# Nanobody variants against a PqqD family chaperone

The target is the lasso peptide biosynthesis PqqD family chaperone from Actinomycetes.

Target sequence: MTAFTVRDGISRVGTEYGDVILDETNGRYWHVNPTAALVLDTVEHGGDGEKAAERLVSRFGIDHGTARTDAEKILSRLVELGVLK

Starting nanobody, numbered sequentially along the chain: EVQLLESGGGEVQPGGSLRLSCAASGFTFSYDEMSWYRQAPGKQREWVSVILSFGTTLYAESVKGRFTISRDNAKNTLYLQMSSLRAEDTAVYYCAKSKFDDGVVTTDYWGQGTLVTVKP

Backbone model:
Amino acid sequence: MTAFTVRDGISRVGTEYGDVILDETNGRYWHVNPTAALVLDTVEHGGDGEKAAERLVSRFGIDHGTARTDAEKILSRLVELGVLK
Amino acid sequence: EVQLLESGGGEVQPGGSLRLSCAASGFTFSYDEMSWYRQAPGKQREWVSVILSFGTTLYAESVKGRFTISRDNAKNTLYLQMSSLRAEDTAVYYCAKSKFDDGVVTTDYWGQGTLVTVKP
């Protein structure tokens, strides 16, 4: 069920707005908003897309259908960028 | 139109210092996330430092403690103060501007670069 893991060499630094993601191996950085940071945090701690959606509902008060869609988009984006695998 | 123009590069001895400048135009400089990258001969471009819109600064481990990013919003200028320079710091240094795209800030404009050469 869990399809995502954080790539090796990725570190995450919390900021006042979202997180900064560092890839020291490939010399890249990304800055993600609070929503994407929550999804990434969920996966980093062993959760899946469904758990991420639950946390989005709880934290931001959006409906479950929207939260599932948002979580899926964010996870797909993070894989595309090379943060997740 | 966004324009980024780096300056301040040159030749320097190991242990020396340089300050790079990046003159920016075509956007609201004071609110944008700005960064420095570098590319050594035969290597891929790598991130060096970023300054976030609210002032937080972050550095690649290889330059932490030696380089300082800053900006002067009145002059629309980004700076990189480099000290304790080493031969491995030889590279073309690029100023970069980022944008948010679907919840992620990614780099969307690059300057032309300024060459820093640390002589052996």

All structures here are computed models, and every statement about binding is a prediction drawn from them, not a measurement.

## The CDR2 and CDR3 loops

Mutant 1 gives the nanobody tryptophan in place of Phe54 in CDR2 and arginine in place of Asp101 in CDR3. It is predicted to bind far better than the start. Trp54 keeps the contact with target Tyr17 and also reaches His31. Arg101 trades a salt bridge to target Arg77 for one to Glu80, while lying against Arg77 despite their like charges. Binder Asp102 and Thr106 gain contacts with target Arg77 and Trp30, respectively. Neither change can be credited alone, and both are carried forward in the reference, the best design so far, on which each new mutant is built.

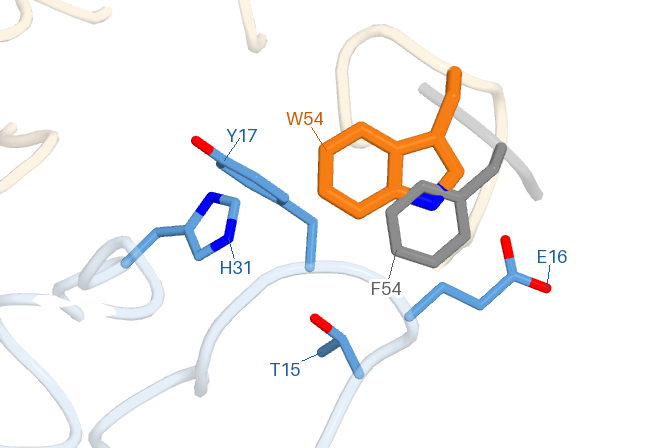
Tryptophan in place of Phe54 near target Thr15, Glu16, Tyr17 and His31, with the old side chain gray, the new one orange and target residues blue. Each close-up shows one of several predicted models, with close polar atoms joined by dashes; only those that persist from model to model count as bonds in the text.

Mutant 2 has glutamate in place of Lys99 in CDR3. Computed binding goes down sharply. Neither side chain touches the target consistently, but binder Arg101 stops resting against target Arg77. The charge reversal may therefore act indirectly, by disturbing the loop.

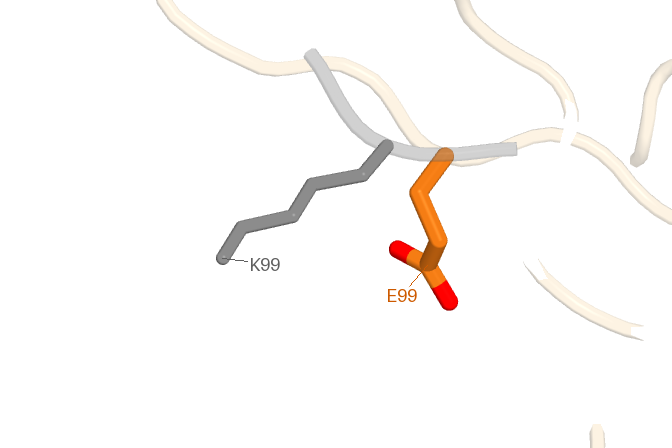
Glutamate in place of Lys99, with no target residue close enough to be drawn.

Mutant 3 combines isoleucine in place of Arg101 with threonine in place of Gly103, both in CDR3. The calculation strongly disfavors it. In the reference, Arg101 pairs with target Glu80, and Gly103 forms a backbone hydrogen bond with target Asn33. Isoleucine cannot form a salt bridge, and threonine may restrict the backbone, but the mutant cannot be placed reliably enough to tell which matters.

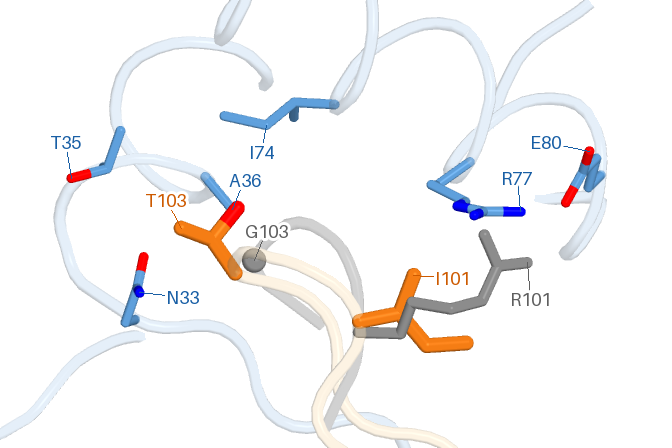
Isoleucine in place of Arg101 and threonine in place of Gly103, near target Asn33, Arg77 and Glu80.

Mutant 4, with valine in place of Leu52 in CDR2, is predicted to bind much worse. Leucine lies against target Thr15 and His31. The shorter valine may fail to span them, although its position in the complex is uncertain.

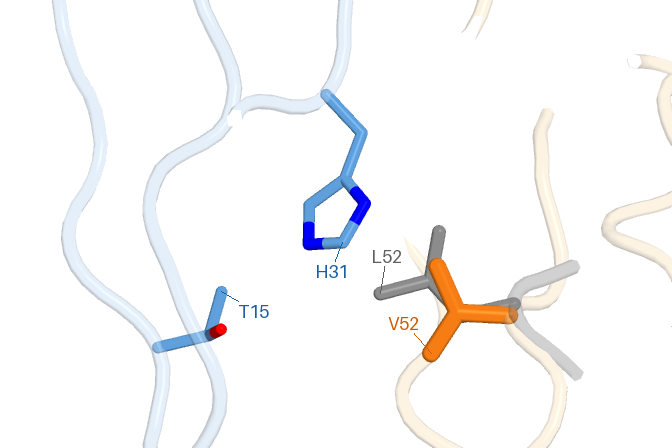
Valine in place of Leu52, beside target Thr15 and His31.

## The target's Tyr29 strand and its surroundings

Mutant 5 carries aspartate in place of Glu33 in CDR1 and asparagine in place of Phe100 in CDR3. Predicted binding is far weaker. Binder Glu33 hydrogen-bonds to target Tyr29 and His31, while Phe100 rests on target Asn33. Aspartate may be too short for those bonds, and asparagine offers less packing surface. No dependable model of the complex emerges, and the two effects cannot be separated.

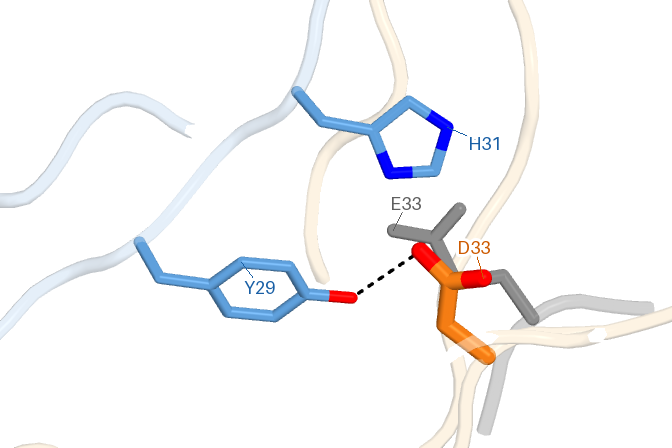
Aspartate in place of Glu33, beside target Tyr29 and His31.

Mutant 6 puts valine in place of Thr107 in CDR3, and predicted binding is greatly reduced. Threonine only grazes target Tyr29, and valine has nearly the same shape, with a methyl replacing the hydroxyl. The mutant's placement is uncertain, and the contacts do not explain so large a loss.

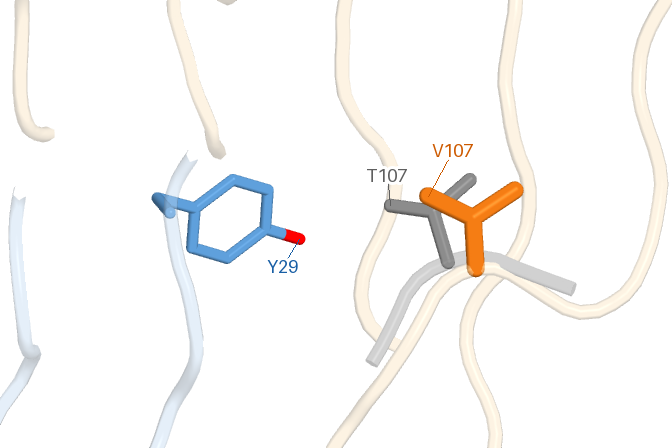
Valine in place of Thr107, near target Tyr29.

Mutant 7 has leucine in place of Phe100 and phenylalanine in place of Asp102, both in CDR3. Computed binding falls steeply. Phe102 meets target Lys73 as well as Arg77, but Leu100 makes only slight contact with target Asn33. Binder Arg101 also loses its packing against Arg77 and its salt bridge to Glu80. The added contact apparently does not repay these losses.

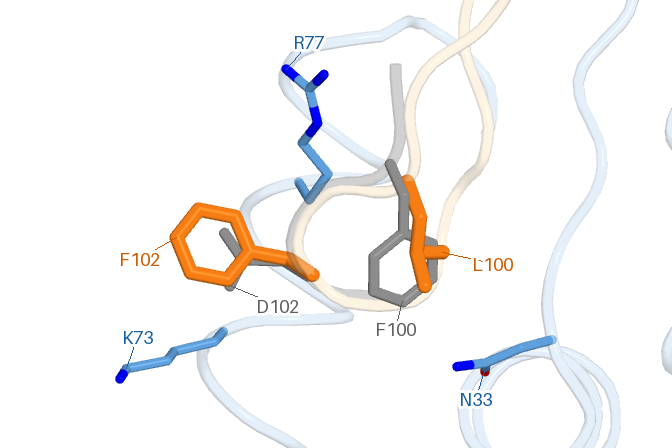
Leucine in place of Phe100 and phenylalanine in place of Asp102, with target Asn33, Lys73 and Arg77.

Mutant 8 takes isoleucine in place of Glu33 and valine in place of Leu58 in CDR2. It is predicted to bind far worse. Isoleucine has no polar group to offer target Tyr29 and His31, and valine may fall short of target Val20, which leucine touches. Either could contribute, since the bound arrangement is unresolved.

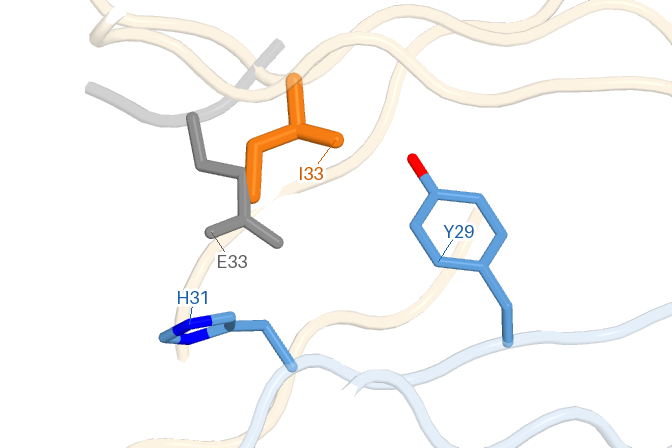
Isoleucine in place of Glu33, beside target Tyr29 and His31.

Mutant 9, with glutamate in place of Leu58 and lysine in place of Arg101, is heavily disfavored by the calculation. Glutamate brings a charge to a position that faces the nonpolar target Val20. Lysine keeps the positive charge but lacks arginine's flat guanidinium group, which may suit target Arg77 and Glu80. Without a trustworthy model of the complex, both explanations are tentative.

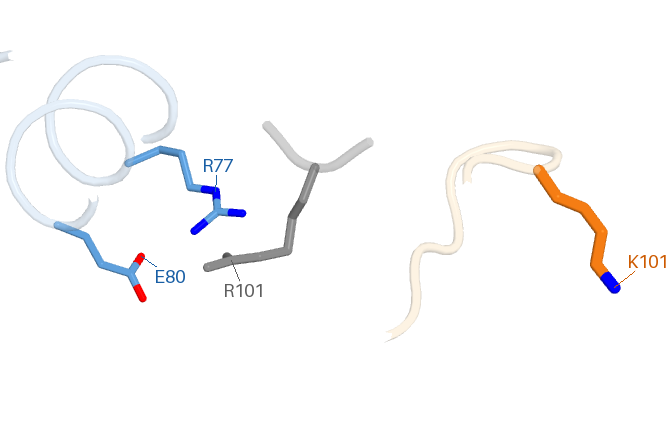
Lysine in place of Arg101 near target Arg77 and Glu80, with the mutant laid onto the reference pose.

Mutant 10 has tyrosine in place of Glu33. Predicted binding is much weaker. The ring cannot be located with confidence, but it may crowd target Tyr29 and His31, glutamate's hydrogen-bond partners. This single change, consistent with mutants 5 and 8, suggests that the site needs both the length and the carboxylate of glutamate.

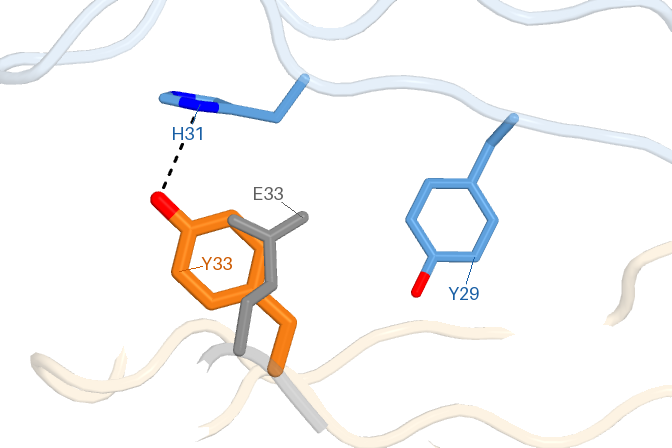
Tyrosine in place of Glu33, beside target Tyr29 and His31.

## The target's Arg77 helix and Glu16 loop

Mutant 11 puts serine in place of Thr106 in CDR3. Predicted binding is improved. Threonine sits against target Trp30 and Leu81, whereas serine keeps Leu81, gives up Trp30 and hydrogen-bonds to target Arg77. Losing the methyl group may free the hydroxyl to turn toward the arginine. Ser106 joins Trp54 and Arg101 in the reference.

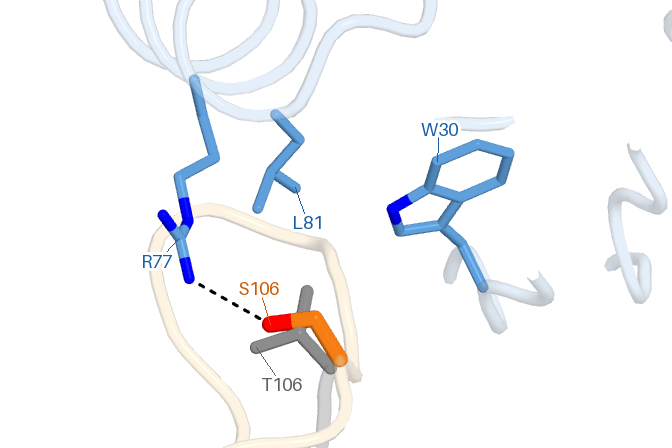
Serine in place of Thr106, with target Trp30, Arg77 and Leu81.

Mutant 12 pairs tyrosine in place of Trp54 with asparagine in place of Phe100. Computed binding goes down. In the current reference, Trp54 hydrogen-bonds to target Glu16 and spreads across Glu16, Tyr17 and His31, whereas tyrosine merely brushes Glu16. Asn100 does not hold phenylalanine's contact with target Asn33, and binder Asp102 loses its contact with Arg77. Both sites lose packing, so either change may be responsible.

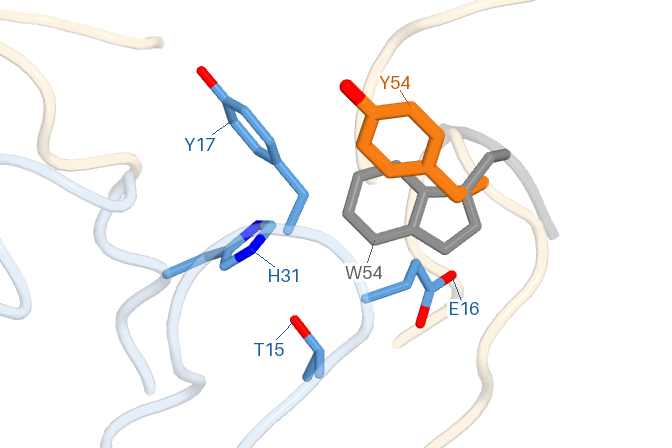
Tyrosine in place of Trp54, near target Thr15, Glu16, Tyr17 and His31.

Mutant 13 has histidine in place of Leu52 and tyrosine in place of Ser98 in CDR3. It is predicted to bind much worse. Leu52 fits against target Thr15, Val20 and His31, where a polar ring may sit poorly. Ser98 lightly touches target Tyr29, and there may be no room there for tyrosine. The modelled complex is too uncertain to test either idea.

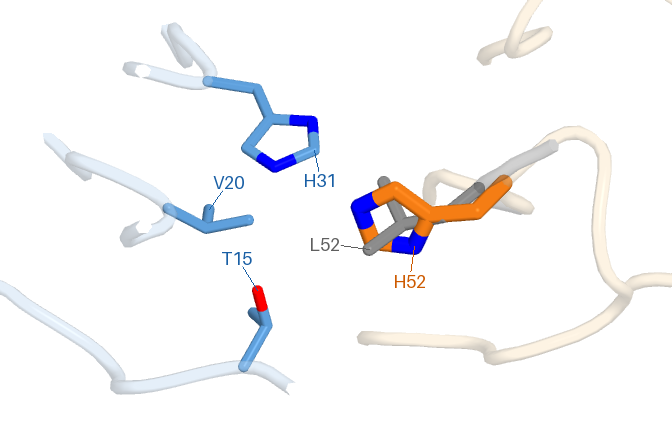
Histidine in place of Leu52 near target Thr15, Val20 and His31, with the mutant laid onto the reference pose.

Mutant 14 carries aspartate in place of Ser106, and the calculation strongly disfavors it. Aspartate forms a salt bridge with target Arg77 and touches Trp30 instead of Leu81. Over in CDR2, however, binder Trp54 and Thr56 both lose their hydrogen bonds to target Glu16. The new ion pair may come at the cost of shifting the nanobody.

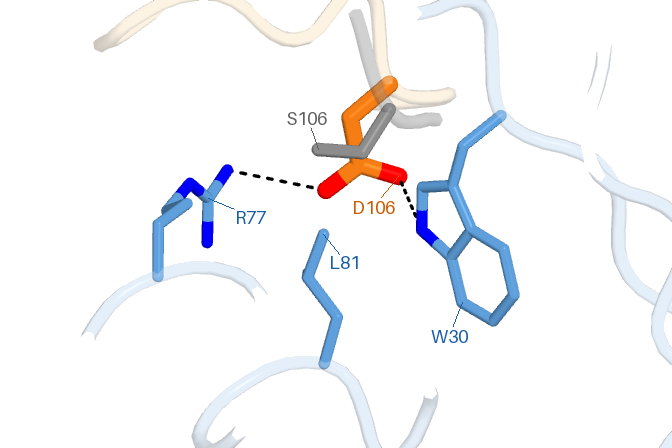
Aspartate in place of Ser106, with target Trp30, Arg77 and Leu81.

Mutant 15 combines serine in place of Phe100 with glutamine in place of Val104 in CDR3. Predicted binding is far weaker. Val104 nestles among target Trp30, Val32, Arg77, Leu78 and Leu81, a largely hydrophobic patch that probably suits a longer, polar side chain poorly. Serine also removes the ring that meets target Asn33. The mutant has no reliable placement, and neither change is isolated.

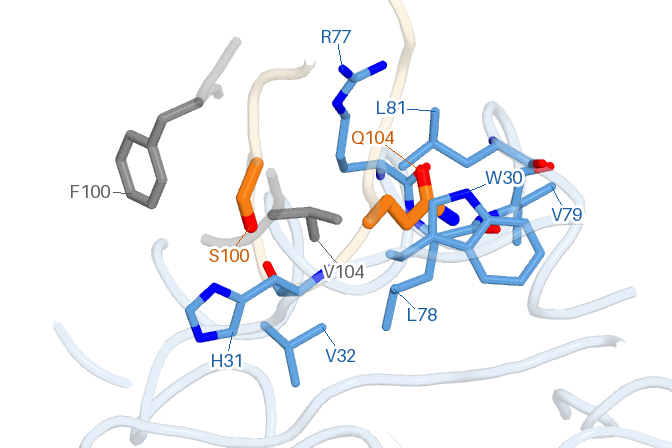
Glutamine in place of Val104 and serine in place of Phe100, laid onto the reference pose, with target Trp30, Val32, Leu78 and Leu81.

Mutant 16 has glutamate in place of Thr56 in CDR2. Computed binding goes up. Threonine hydrogen-bonds to target Glu16, while the longer glutamate bonds to that residue's backbone and lies against target Thr15. These contacts appear to outweigh the closeness of two negative charges. Glu56 is kept in the reference.

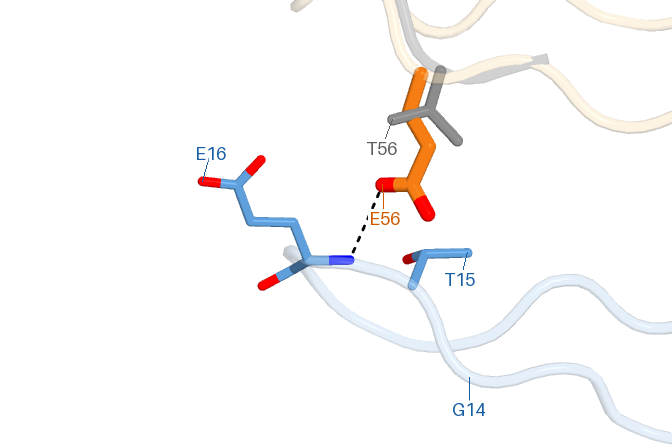
Glutamate in place of Thr56, beside target Gly14, Thr15 and Glu16.

## The rim at target Arg28 and Tyr29

Mutant 17 has glutamate in place of Thr107. Predicted binding is greatly reduced. A glancing contact with target Tyr29 gives way to a salt bridge with Arg28, and binder Glu33, Ser35 and Ser98 all gain contacts with Tyr29. These apparent gains leave the result unexplained.

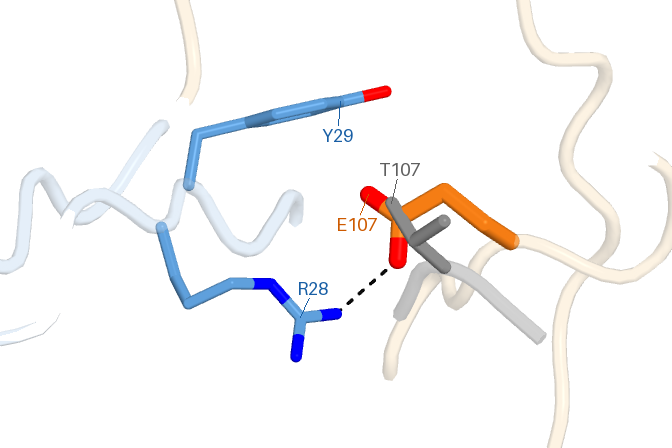
Glutamate in place of Thr107, near target Arg28 and Tyr29.

Mutant 18, with methionine in place of Thr107, is predicted to bind far worse. Methionine meets target Tyr29 more fully, but binder Leu52, Leu58 and Asp102 lose contacts with target His31, Val13 and Lys73, respectively. Since valine and glutamate also fare poorly here, a small hydroxyl-bearing residue may help to position CDR3.

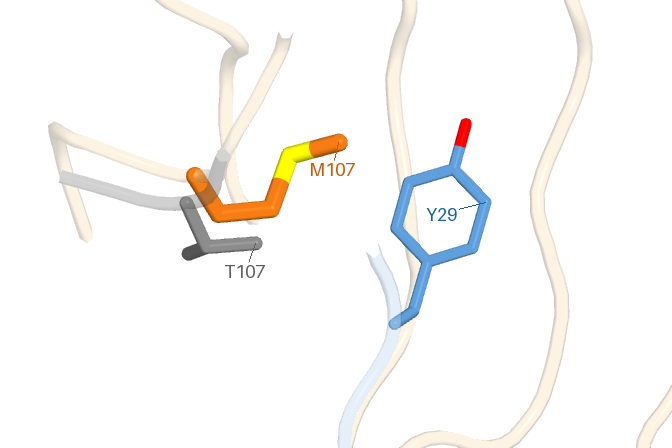
Methionine in place of Thr107, near target Tyr29.

## The interface as a whole

Mutant 16 ranks best overall and is predicted to bind far better than the start, with a confidently modelled interface. It differs from the start by carrying Trp54, Glu56, Arg101 and Ser106.

Final sequence: EVQLLESGGGEVQPGGSLRLSCAASGFTFSYDEMSWYRQAPGKQREWVSVILSWGETLYAESVKGRFTISRDNAKNTLYLQMSSLRAEDTAVYYCAKSKFRDGVVSTDYWGQGTLVTVKP

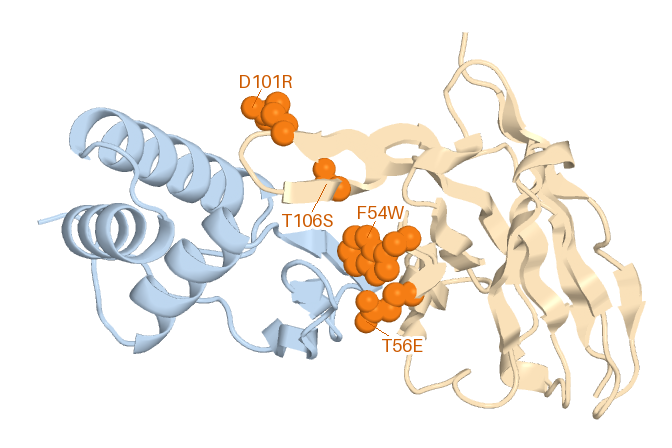
The final complex, with the target pale blue, the binder pale orange and the side chains that differ from the start as orange spheres.

The predictions favor a binder that engages the target's Tyr29 strand through both backbone and side chains. Binder Gly103 and Val105 make backbone hydrogen bonds to target Asn33 and His31, and framework Trp47 makes another to Gly27. Trp47 and Val50 cover target Tyr29, while glutamate at binder position 33 bonds to Tyr29 and His31.

In CDR2, the calculation favors leucines at 52 and 58, a large aromatic hydrogen-bond donor at 54, and glutamate at 56 to reach the backbone of target Glu16. In CDR3, the favored designs have phenylalanine at 100, arginine at 101 for target Glu80, a compact hydrophobic residue at 104, and serine at 106 for target Arg77.

The predictions argue against shortening Leu52, reversing the charge of Lys99, or replacing Glu33 or Thr107. Polar residues at 58, 100 and 104 also look unfavorable, although that evidence comes only from paired changes. An added salt bridge is not enough: aspartate at 106 and glutamate at 107 each make one, yet both greatly weaken predicted binding.